# Reading a nanobody interface with a DUF4406 protein

The starting design is a nanobody modelled against a DUF4406 domain-containing protein. Its long CDR3 loop lies across the target's loops and helices, while CDR1, CDR2 and part of the framework meet one of those loops alongside it.

Target: MSKTIFISQPMGGLSDEQVLQERTAAISKAKALLGEDVAPLETFFDDFGPAAKPLDYLARSIEFLAKADVAIFAPGWKNARGCRIEHQCAEDYGIPVMEV

Starting nanobody: EVQLVESGGGVVQPGRSLRLSCAASGFTFSDKTMHWVRQAPGKGLEWIGNINKGGSADYNPSLKSLVTISRDDSTNTLYLQMNSLRAEDTAIYYCARPYLSGLESDNPPDESYYWGKGTLVTVSS

Predicted complex (target, then binder):
């Protein structure tokens, strides 16, 4: 049975390819550190559209964080506002945190 | 290079129907959620709806009864059917596809999408 993981990664200024590379790296590190298979939550919320507010994305992210067995924080997360908020939420509400 | 080209706009009488097209190239169209958005004169962007890679569409509740989004993956074309058009539907209509990097709380939404050039629909007698 795999662990459900939430991936919090900085994305600013990155190409689609770079975003996917960083995500794949974070998943691989999480799997290695947990010693078992992982099931990443699908958090590329492509259904909002261009009229949505940044806070709409964060709200949905927090909803998904609540479903995670472990929250995974990719390198550079401290420099991204959304990642810092997700990290604080995970700590304050008892979702295990792993910084990879 | 990602390109999105809308067509089918023009002047149409109130109560009539109109179908818009968006020709897509430069990416694997069948793998992407695609959006329709409009901007009326002097107004902000209004999301119309989207259609995912499985062909399931979701709509702005205020427009749901008036619009239908469809896609043809064999021709890389996105469609917007609009019915019972009203003067308030006058707008530039855009198709859009998100960047992955734009799908987060830190980025402005309008800088987070590939946009078409738009097609003008004018509903007027």
């Amino acid at each position: 049975m795999s662990k459900t993981i939430f991936i919090s990664q900085p994305m600013g200024g990155l190409s689609d390819e770079q975003v996917l590379q960083e995500r794949t790296a974070a998943i691989s590190k999480a799997k290695a550190l947990l010693g078992e298979d992982v099931a990443p939550l699908e958090t590329f919320f492509d259904d909002f559209g261009p009229a949505a507010k940044p806070l709409d994305y964060l709200a949905r992210s927090i909803e998904f964080l609540a479903k995670a067995d472990v929250a995974i924080f990719a390198p550079g997360w401290k420099n991204a506002r959304g990642c810092r908020i997700e990290h604080q939420c995970a700590e304050d509400y008892g979702i295990p945190v792993m910084e990879v | 290079e990602v390109q999105l080209v809308e067509s089918g706009g023009g002047v149409v009488q109130p109560g009539r129907s109109l179908r818009l097209s968006c020709a897509a190239s430069g990416f694997t169209f069948s793998d992407k959620t695609m959006h329709w958005v409009r901007q009326a004169p002097g107004k902000g962007l209004e999301w119309i709806g989207n259609i995912n890679k499985g062909g399931s569409a979701d709509y702005n509740p205020s427009l749901k009864s008036l619009v239908t989004i469809s896609r043809d993956d064999s021709t890389n074309t996105l469609y917007l059917q609009m019915n019972s058009l009203r003067a308030e539907d006058t707008a530039i209509y855009y198709c859009a596809r998100p960047y992955l990097s734009g799908l987060e709380s830190d980025n402005p939404p309008d800088e987070s999408y590939y946009w078409g050039k738009g097609t003008l629909v004018t509903v007027s007698s």

All structures and binding effects here are computed, and none comes from an experiment. Numbering is sequential along each chain, not by an antibody scheme.

The binder's Thr33, His35, Asn50 and Tyr113 hydrogen-bond to the target loop running from Asp46 to Pro50. In CDR3, Leu100 and Leu103 rest against largely hydrophobic surfaces, while Arg97 and Asp106 form salt bridges with target Asp16 and Arg81, respectively.

Each design makes substitutions in the parent sequence, the best nanobody so far, and is compared with it.

## 1. What do Ser101 to Gly and Tyr113 to Trp do together?

Prediction: This CDR3 pair is computed to be favorable, and both substitutions are kept. Ser101 contacts target Met11 and hydrogen-bonds to the Leu14 backbone, whereas glycine only brushes that region. Trp113 gives up tyrosine's hydrogen bond to target Gly49 but still lies against Gly49 and Pro50. A broader ring or a more flexible loop may help, though neither can be credited alone.

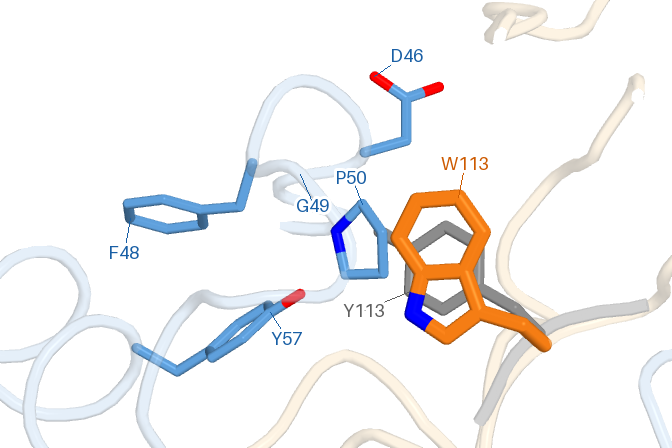
Tyr113 to Trp, with the old side chain gray, the new one orange and target residues, including Gly49 and Pro50, blue. Here and below, any dashes link polar atoms that lie close in one sampled model; the text counts only contacts that most of the models share.

## 2. How do Lys32 to Asn and Arg97 to Ser fare?

Prediction: The pair is expected to hurt badly. In the parent, Lys32 of CDR1 only grazes target Asp46, while Arg97 pairs with target Asp16. Losing that salt bridge is a plausible cause, but the variant cannot be placed reliably on the target.

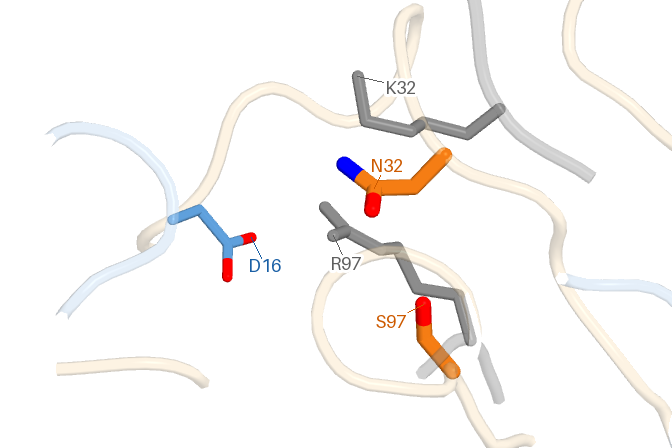
Arg97 to Ser and Lys32 to Asn, with target Asp16.

## 3. What happens with Tyr99 to Ile?

Prediction: Predicted binding is improved, and Ile99 joins the parent sequence. Both side chains at this CDR3 position make only glancing contact with target Leu14 and Asp16, so the contacts do not explain the gain.

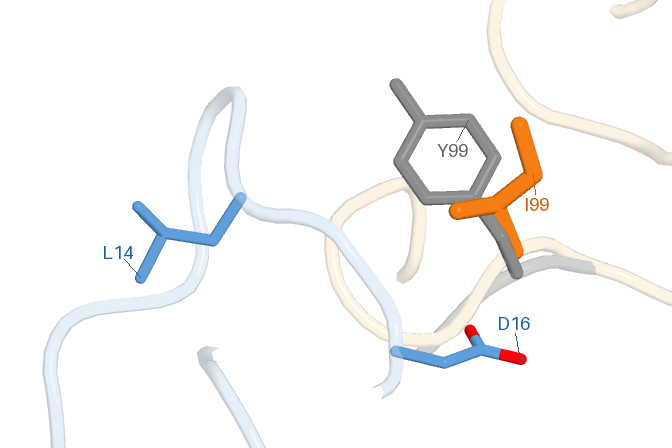
Tyr99 to Ile beside target Leu14 and Asp16.

## 4. What does His35 to Tyr do?

Prediction: The substitution is predicted to be strongly deleterious. His35 in CDR1 hydrogen-bonds to the backbone of target Asp46 and rests against Asp47. The longer tyrosine may not fit so close to this loop, although the model offers no trustworthy arrangement to inspect.

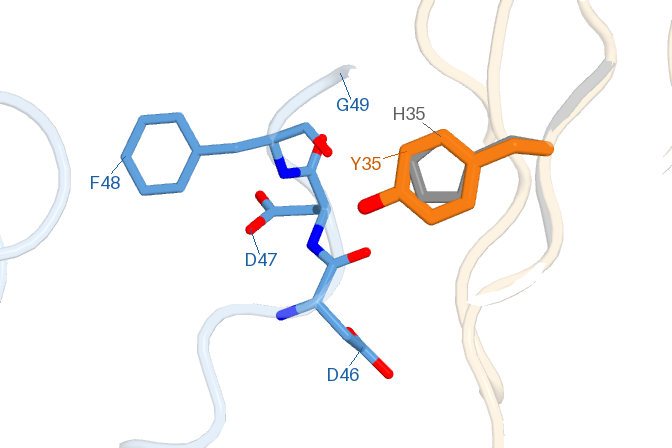
His35 to Tyr, laid onto the parent's pose, with target Asp46 through Gly49.

## 5. How does Asp106 to Pro compare?

Prediction: This design is predicted to bind worse. The CDR3 aspartate's salt bridge with target Arg81 gives way to faint contact with Pro54 and Arg81. Proline has no polar side chain to offer here, which may account for the loss.

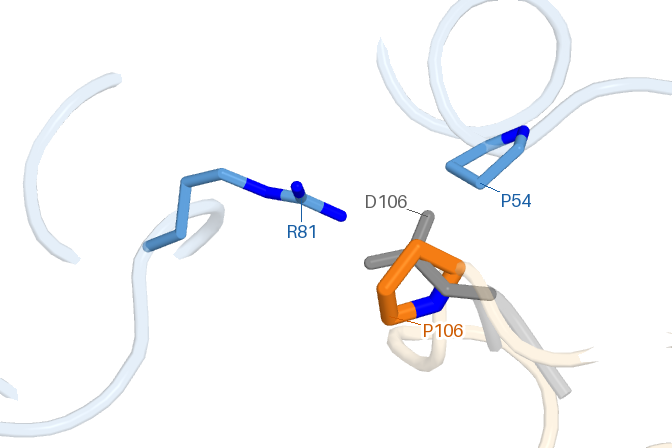
Asp106 to Pro near target Pro54 and Arg81.

## 6. What follows from Trp113 to Gln?

Prediction: Predicted binding is sharply reduced. Tryptophan covers target Gly49 and Pro50, while glutamine finds no lasting contact. Hydrogen bonds from binder Thr33 and Asn50 to the same loop also drop out. Glycine and proline often make a good seat for an aromatic ring, and that fit may steady the neighboring contacts.

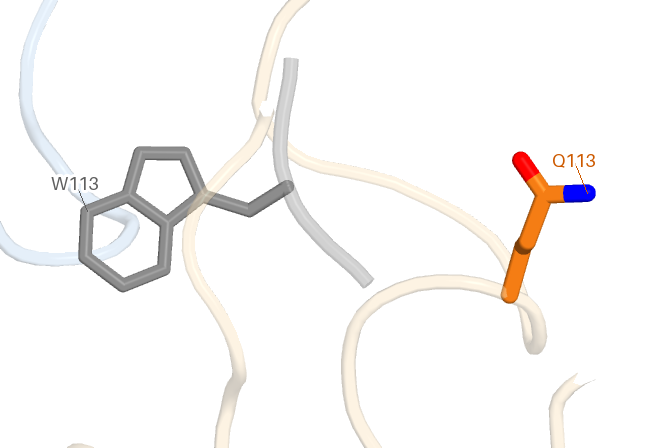
Trp113 to Gln, with the parent laid onto the new pose and no target residue close enough to draw.

## 7. What is the effect of Glu104 to Ala?

Prediction: The substitution is computed to be unfavorable. In the current parent, this CDR3 glutamate lies against target Tyr57, whereas alanine touches Met11. A lone methyl group may fill too little of the space.

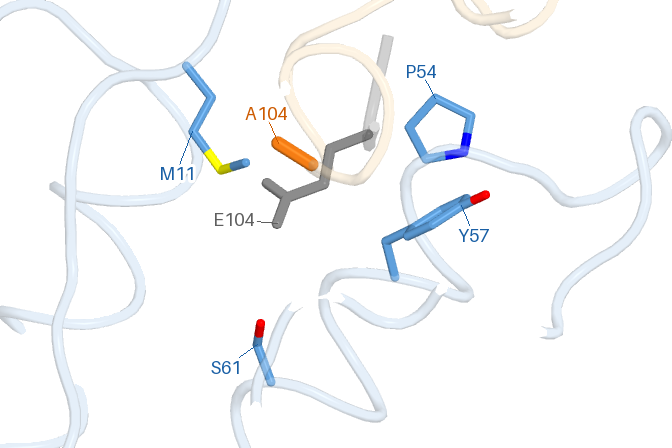
Glu104 to Ala with target Met11 and Tyr57.

## 8. How does Arg97 to Asn fare?

Prediction: It is expected to hurt. The salt bridge with target Asp16 disappears, and the shorter, neutral asparagine makes no consistent contact in its place. This suggests that arginine's reach and charge are useful here.

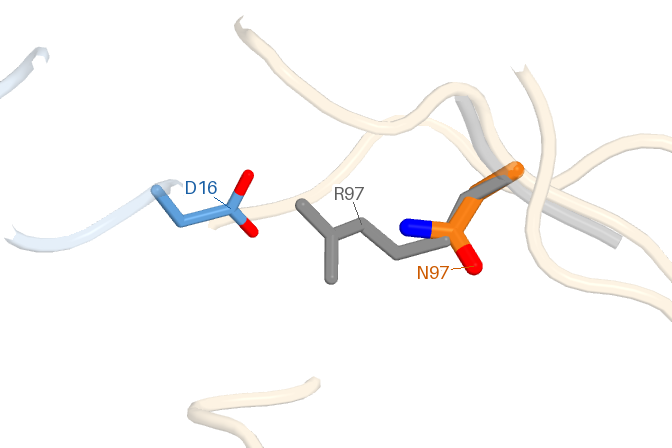
Arg97 to Asn with target Asp16.

## 9. What happens with Glu104 to Ile?

Prediction: This design is predicted to bind better and becomes the parent sequence. Position 104 trades target Tyr57 for Met11 and Gly12. Binder Gly101 gains a backbone hydrogen bond with target Gly13, while binder Ser105 and Pro109 pick up target Tyr57 and Gly13, respectively. Binder Asp106 loses its salt bridge but hydrogen-bonds to the target backbone at Arg81 and Gly82.

Since alanine also reaches Met11, the benefit probably comes from isoleucine's fuller hydrophobic shape rather than from simply removing a charge.

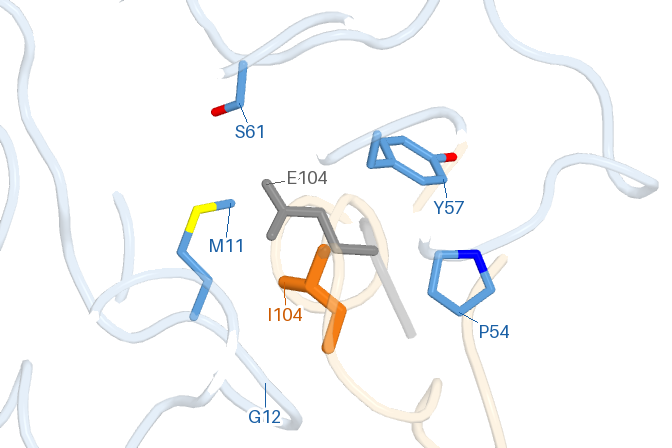
Glu104 to Ile among target Met11, Gly12 and Tyr57.

## 10. What do Lys32 to Arg and Asp106 to Pro do together?

Prediction: The combination is computed to be highly unfavorable. Arg32, like lysine, only skims the target. Pro106 contacts target Pro54 instead of bonding to Arg81 and Gly82, and binder Ser105 loses target Tyr57 and Leu58. Design 5 makes proline the likelier cause, but its parent differs, and Arg32 may contribute.

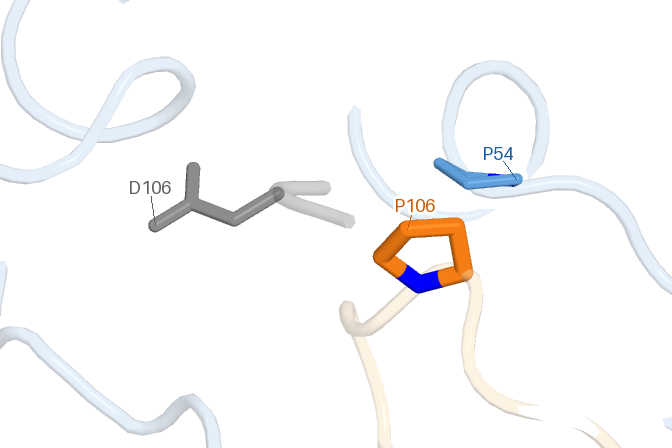
Asp106 to Pro near target Pro54, with the parent laid onto the new pose.

## 11. How does Asp106 to Leu compare?

Prediction: Predicted binding is greatly reduced. Leucine branches like aspartate but cannot replace its hydrogen bonds to target Arg81 and Gly82, and it settles on no other partner. Binder Leu100, Gly101 and Leu103 also lose contacts, suggesting a disturbance along CDR3.

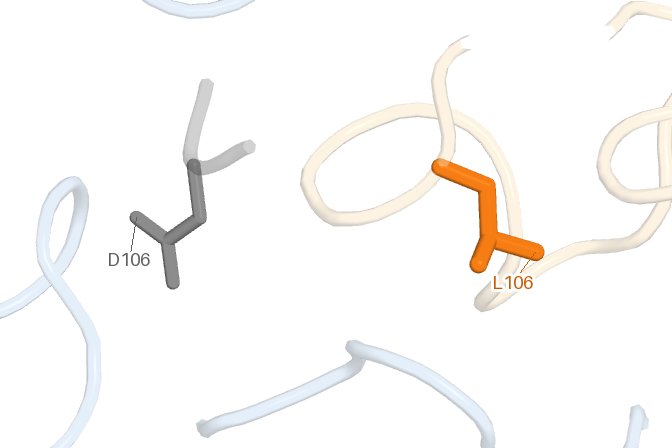
Asp106 to Leu, with the parent laid onto the new pose and no target residue near enough to show.

## 12. What does Gly101 to Ile do?

Prediction: The design is predicted to bind much worse. The backbone hydrogen bond with target Gly13 gives way to contact with Tyr57. The nanobody shifts, and its Leu103 loses target Phe44, Asp46 and Tyr57. Glycine probably permits a close approach that a branched side chain prevents.

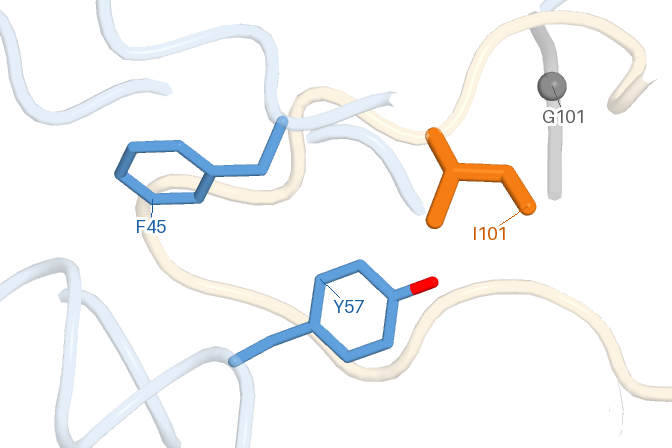
Gly101 to Ile near target Phe45 and Tyr57, with the parent laid onto the new pose.

## 13. What follows from Leu103 to Arg and Ile104 to Tyr?

Prediction: Together they are predicted to be strongly deleterious. Leu103 nestles against target Phe44, Phe45, Asp46 and Tyr57. Of these, arginine keeps only Tyr57, adding Met11 and a hydrogen bond to the Thr43 backbone. Tyr104 leaves target Met11 and Gly12 for Gly82 and a hydrogen bond to Glu86. The new polar contacts apparently cannot repay the lost hydrophobic fit.

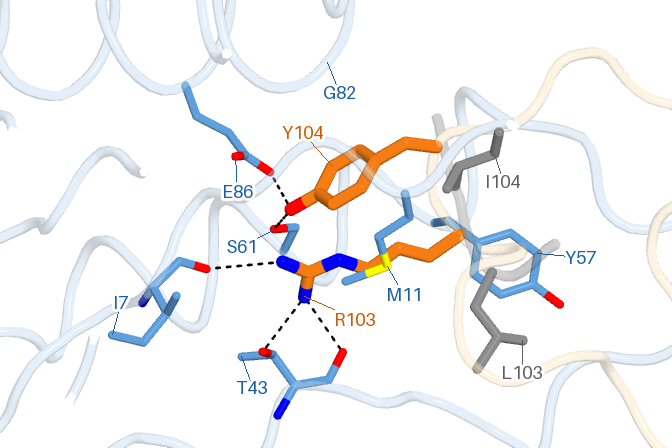
Leu103 to Arg and Ile104 to Tyr, with target Met11, Thr43, Tyr57, Gly82 and Glu86.

## 14. What is the effect of Leu103 to Tyr?

Prediction: It is expected to hurt considerably. Tyrosine still touches target Phe44, Phe45 and Tyr57 and even hydrogen-bonds to the phenylalanines' backbone. However, it loses Asp46, and binder Asn50, Gly101 and Ile104 lose contacts too. The larger ring may nudge its neighbors out of place.

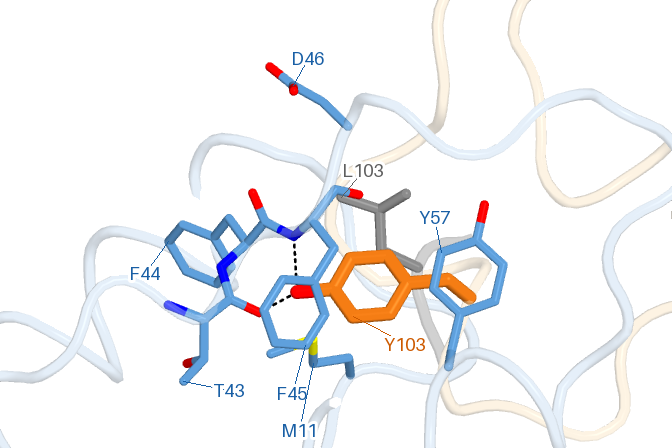
Leu103 to Tyr among target Phe44, Phe45, Asp46 and Tyr57.

## 15. How does Asp106 to Ser fare?

Prediction: Serine is computed to be very unfavorable. The hydrogen bonds to target Arg81 and Gly82 vanish, leaving only light contact with Gly12, Ala80 and Gly82. Taken with proline and leucine, this suggests that the site prefers a carboxylate and that a small polar group is not enough.

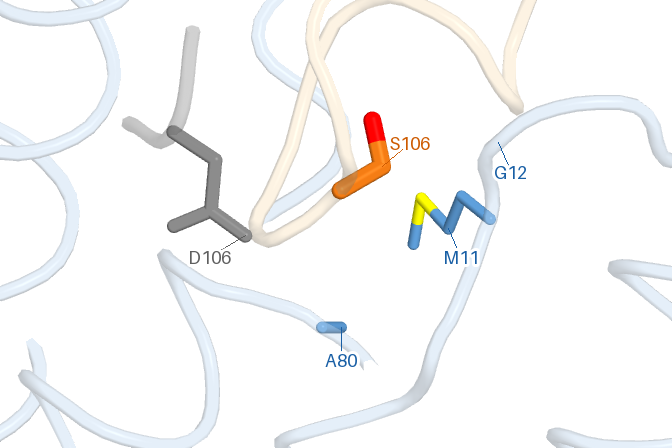
Asp106 to Ser near target Met11, Gly12 and Ala80, with the parent laid onto the new pose.

## 16. What happens with Lys32 to Ser and Ile104 to Arg?

Prediction: Predicted binding is steeply reduced. Ser32 loses lysine's marginal contact with target Asp46. Arg104 keeps target Met11, hydrogen-bonds to Ser61 and forms a salt bridge with Glu86, yet binder Gly101 and Pro109 let go of target Gly13. Accommodating arginine may cost the loop its fit, though its effect is not isolated.

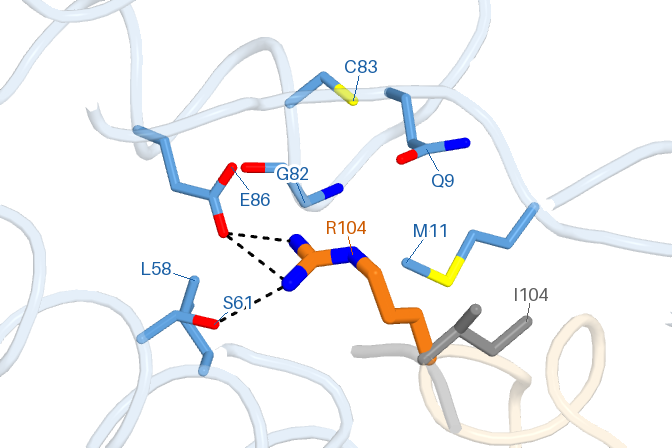
Ile104 to Arg with target Met11, Ser61 and Glu86.

## 17. How do Ser56 to Ile and Ile99 to Ser compare with the parent?

Prediction: The pair is predicted to be deleterious. Position 56 in CDR2 has no persistent target contact either way. Ile99 brushes target Leu14 and Asp16, and serine only Asp16. These direct contacts explain little, although losses at binder Trp47, Gly101 and Ile104 suggest an indirect effect.

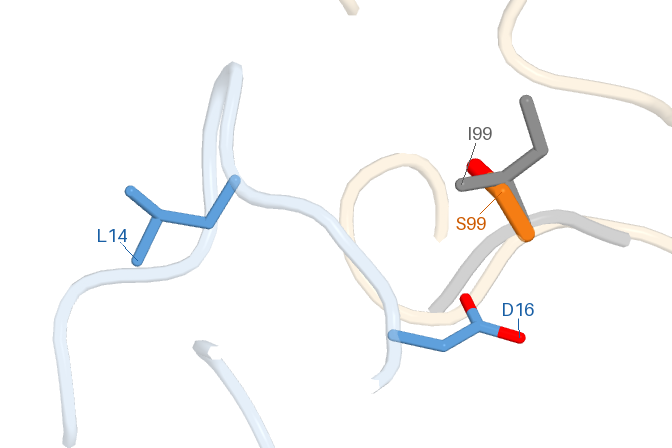
Ile99 to Ser beside target Leu14 and Asp16.

## 18. What do Leu103 to Tyr and Ile104 to Gly do together?

Prediction: This design is predicted to bind far worse. Tyr103 keeps target Phe44 and Tyr57 but swaps Phe45 and Asp46 for Met11 and a hydrogen bond to the Thr43 backbone. Gly104 leaves target Met11 and Gly12 and merely grazes Pro54. Removing the neighboring side chain does not appear to rescue tyrosine.

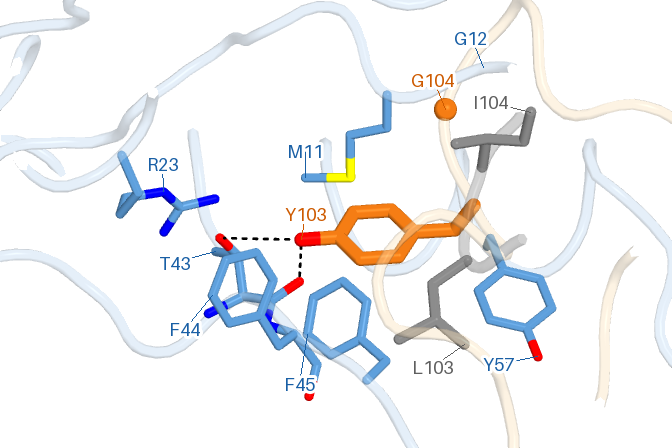
Leu103 to Tyr and Ile104 to Gly, with target Met11, Gly12, Thr43, Phe44 and Tyr57.

## What this target wants from a binder

The best sequence is design 9: EVQLVESGGGVVQPGRSLRLSCAASGFTFSDKTMHWVRQAPGKGLEWIGNINKGGSADYNPSLKSLVTISRDDSTNTLYLQMNSLRAEDTAIYYCARPILGGLISDNPPDESWYWGKGTLVTVSS

It carries Tyr99 to Ile, Ser101 to Gly, Glu104 to Ile and Tyr113 to Trp. It is predicted to bind far better than the start, with a confidently modelled interface.

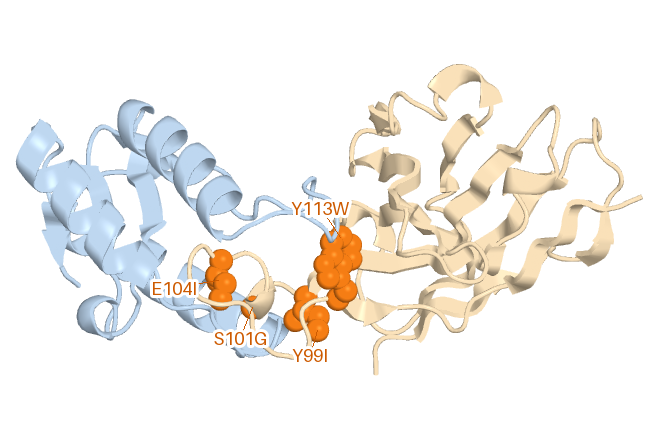
The final complex, with the target pale blue, the binder pale orange and side chains that differ from the start as orange spheres.

The predictions favor medium-sized hydrophobic side chains in the middle of CDR3: Leu103 against target Phe44, Phe45 and Tyr57, and Ile104 against target Met11 and Gly12. They also favor glycine at 101, close to the target backbone, and isoleucine at 99, for reasons the contacts leave open.

Around that core, the preferred binder offers a positive Arg97 to target Asp16 and the carboxylate of Asp106 to target Arg81 and Gly82. It meets the target's Asp46 to Pro50 loop with a hydrogen-bonding His35 and an aromatic Trp113.

The predictions disfavor extra bulk at binder positions 35, 101 and 103, a tiny side chain at 104, neutral replacements at 97 and 106, and loss of the ring at 113. Designs that gain hydrogen bonds or salt bridges while loosening the rest of CDR3 are predicted to bind worse, so each substitution is best judged by the fit of the whole loop.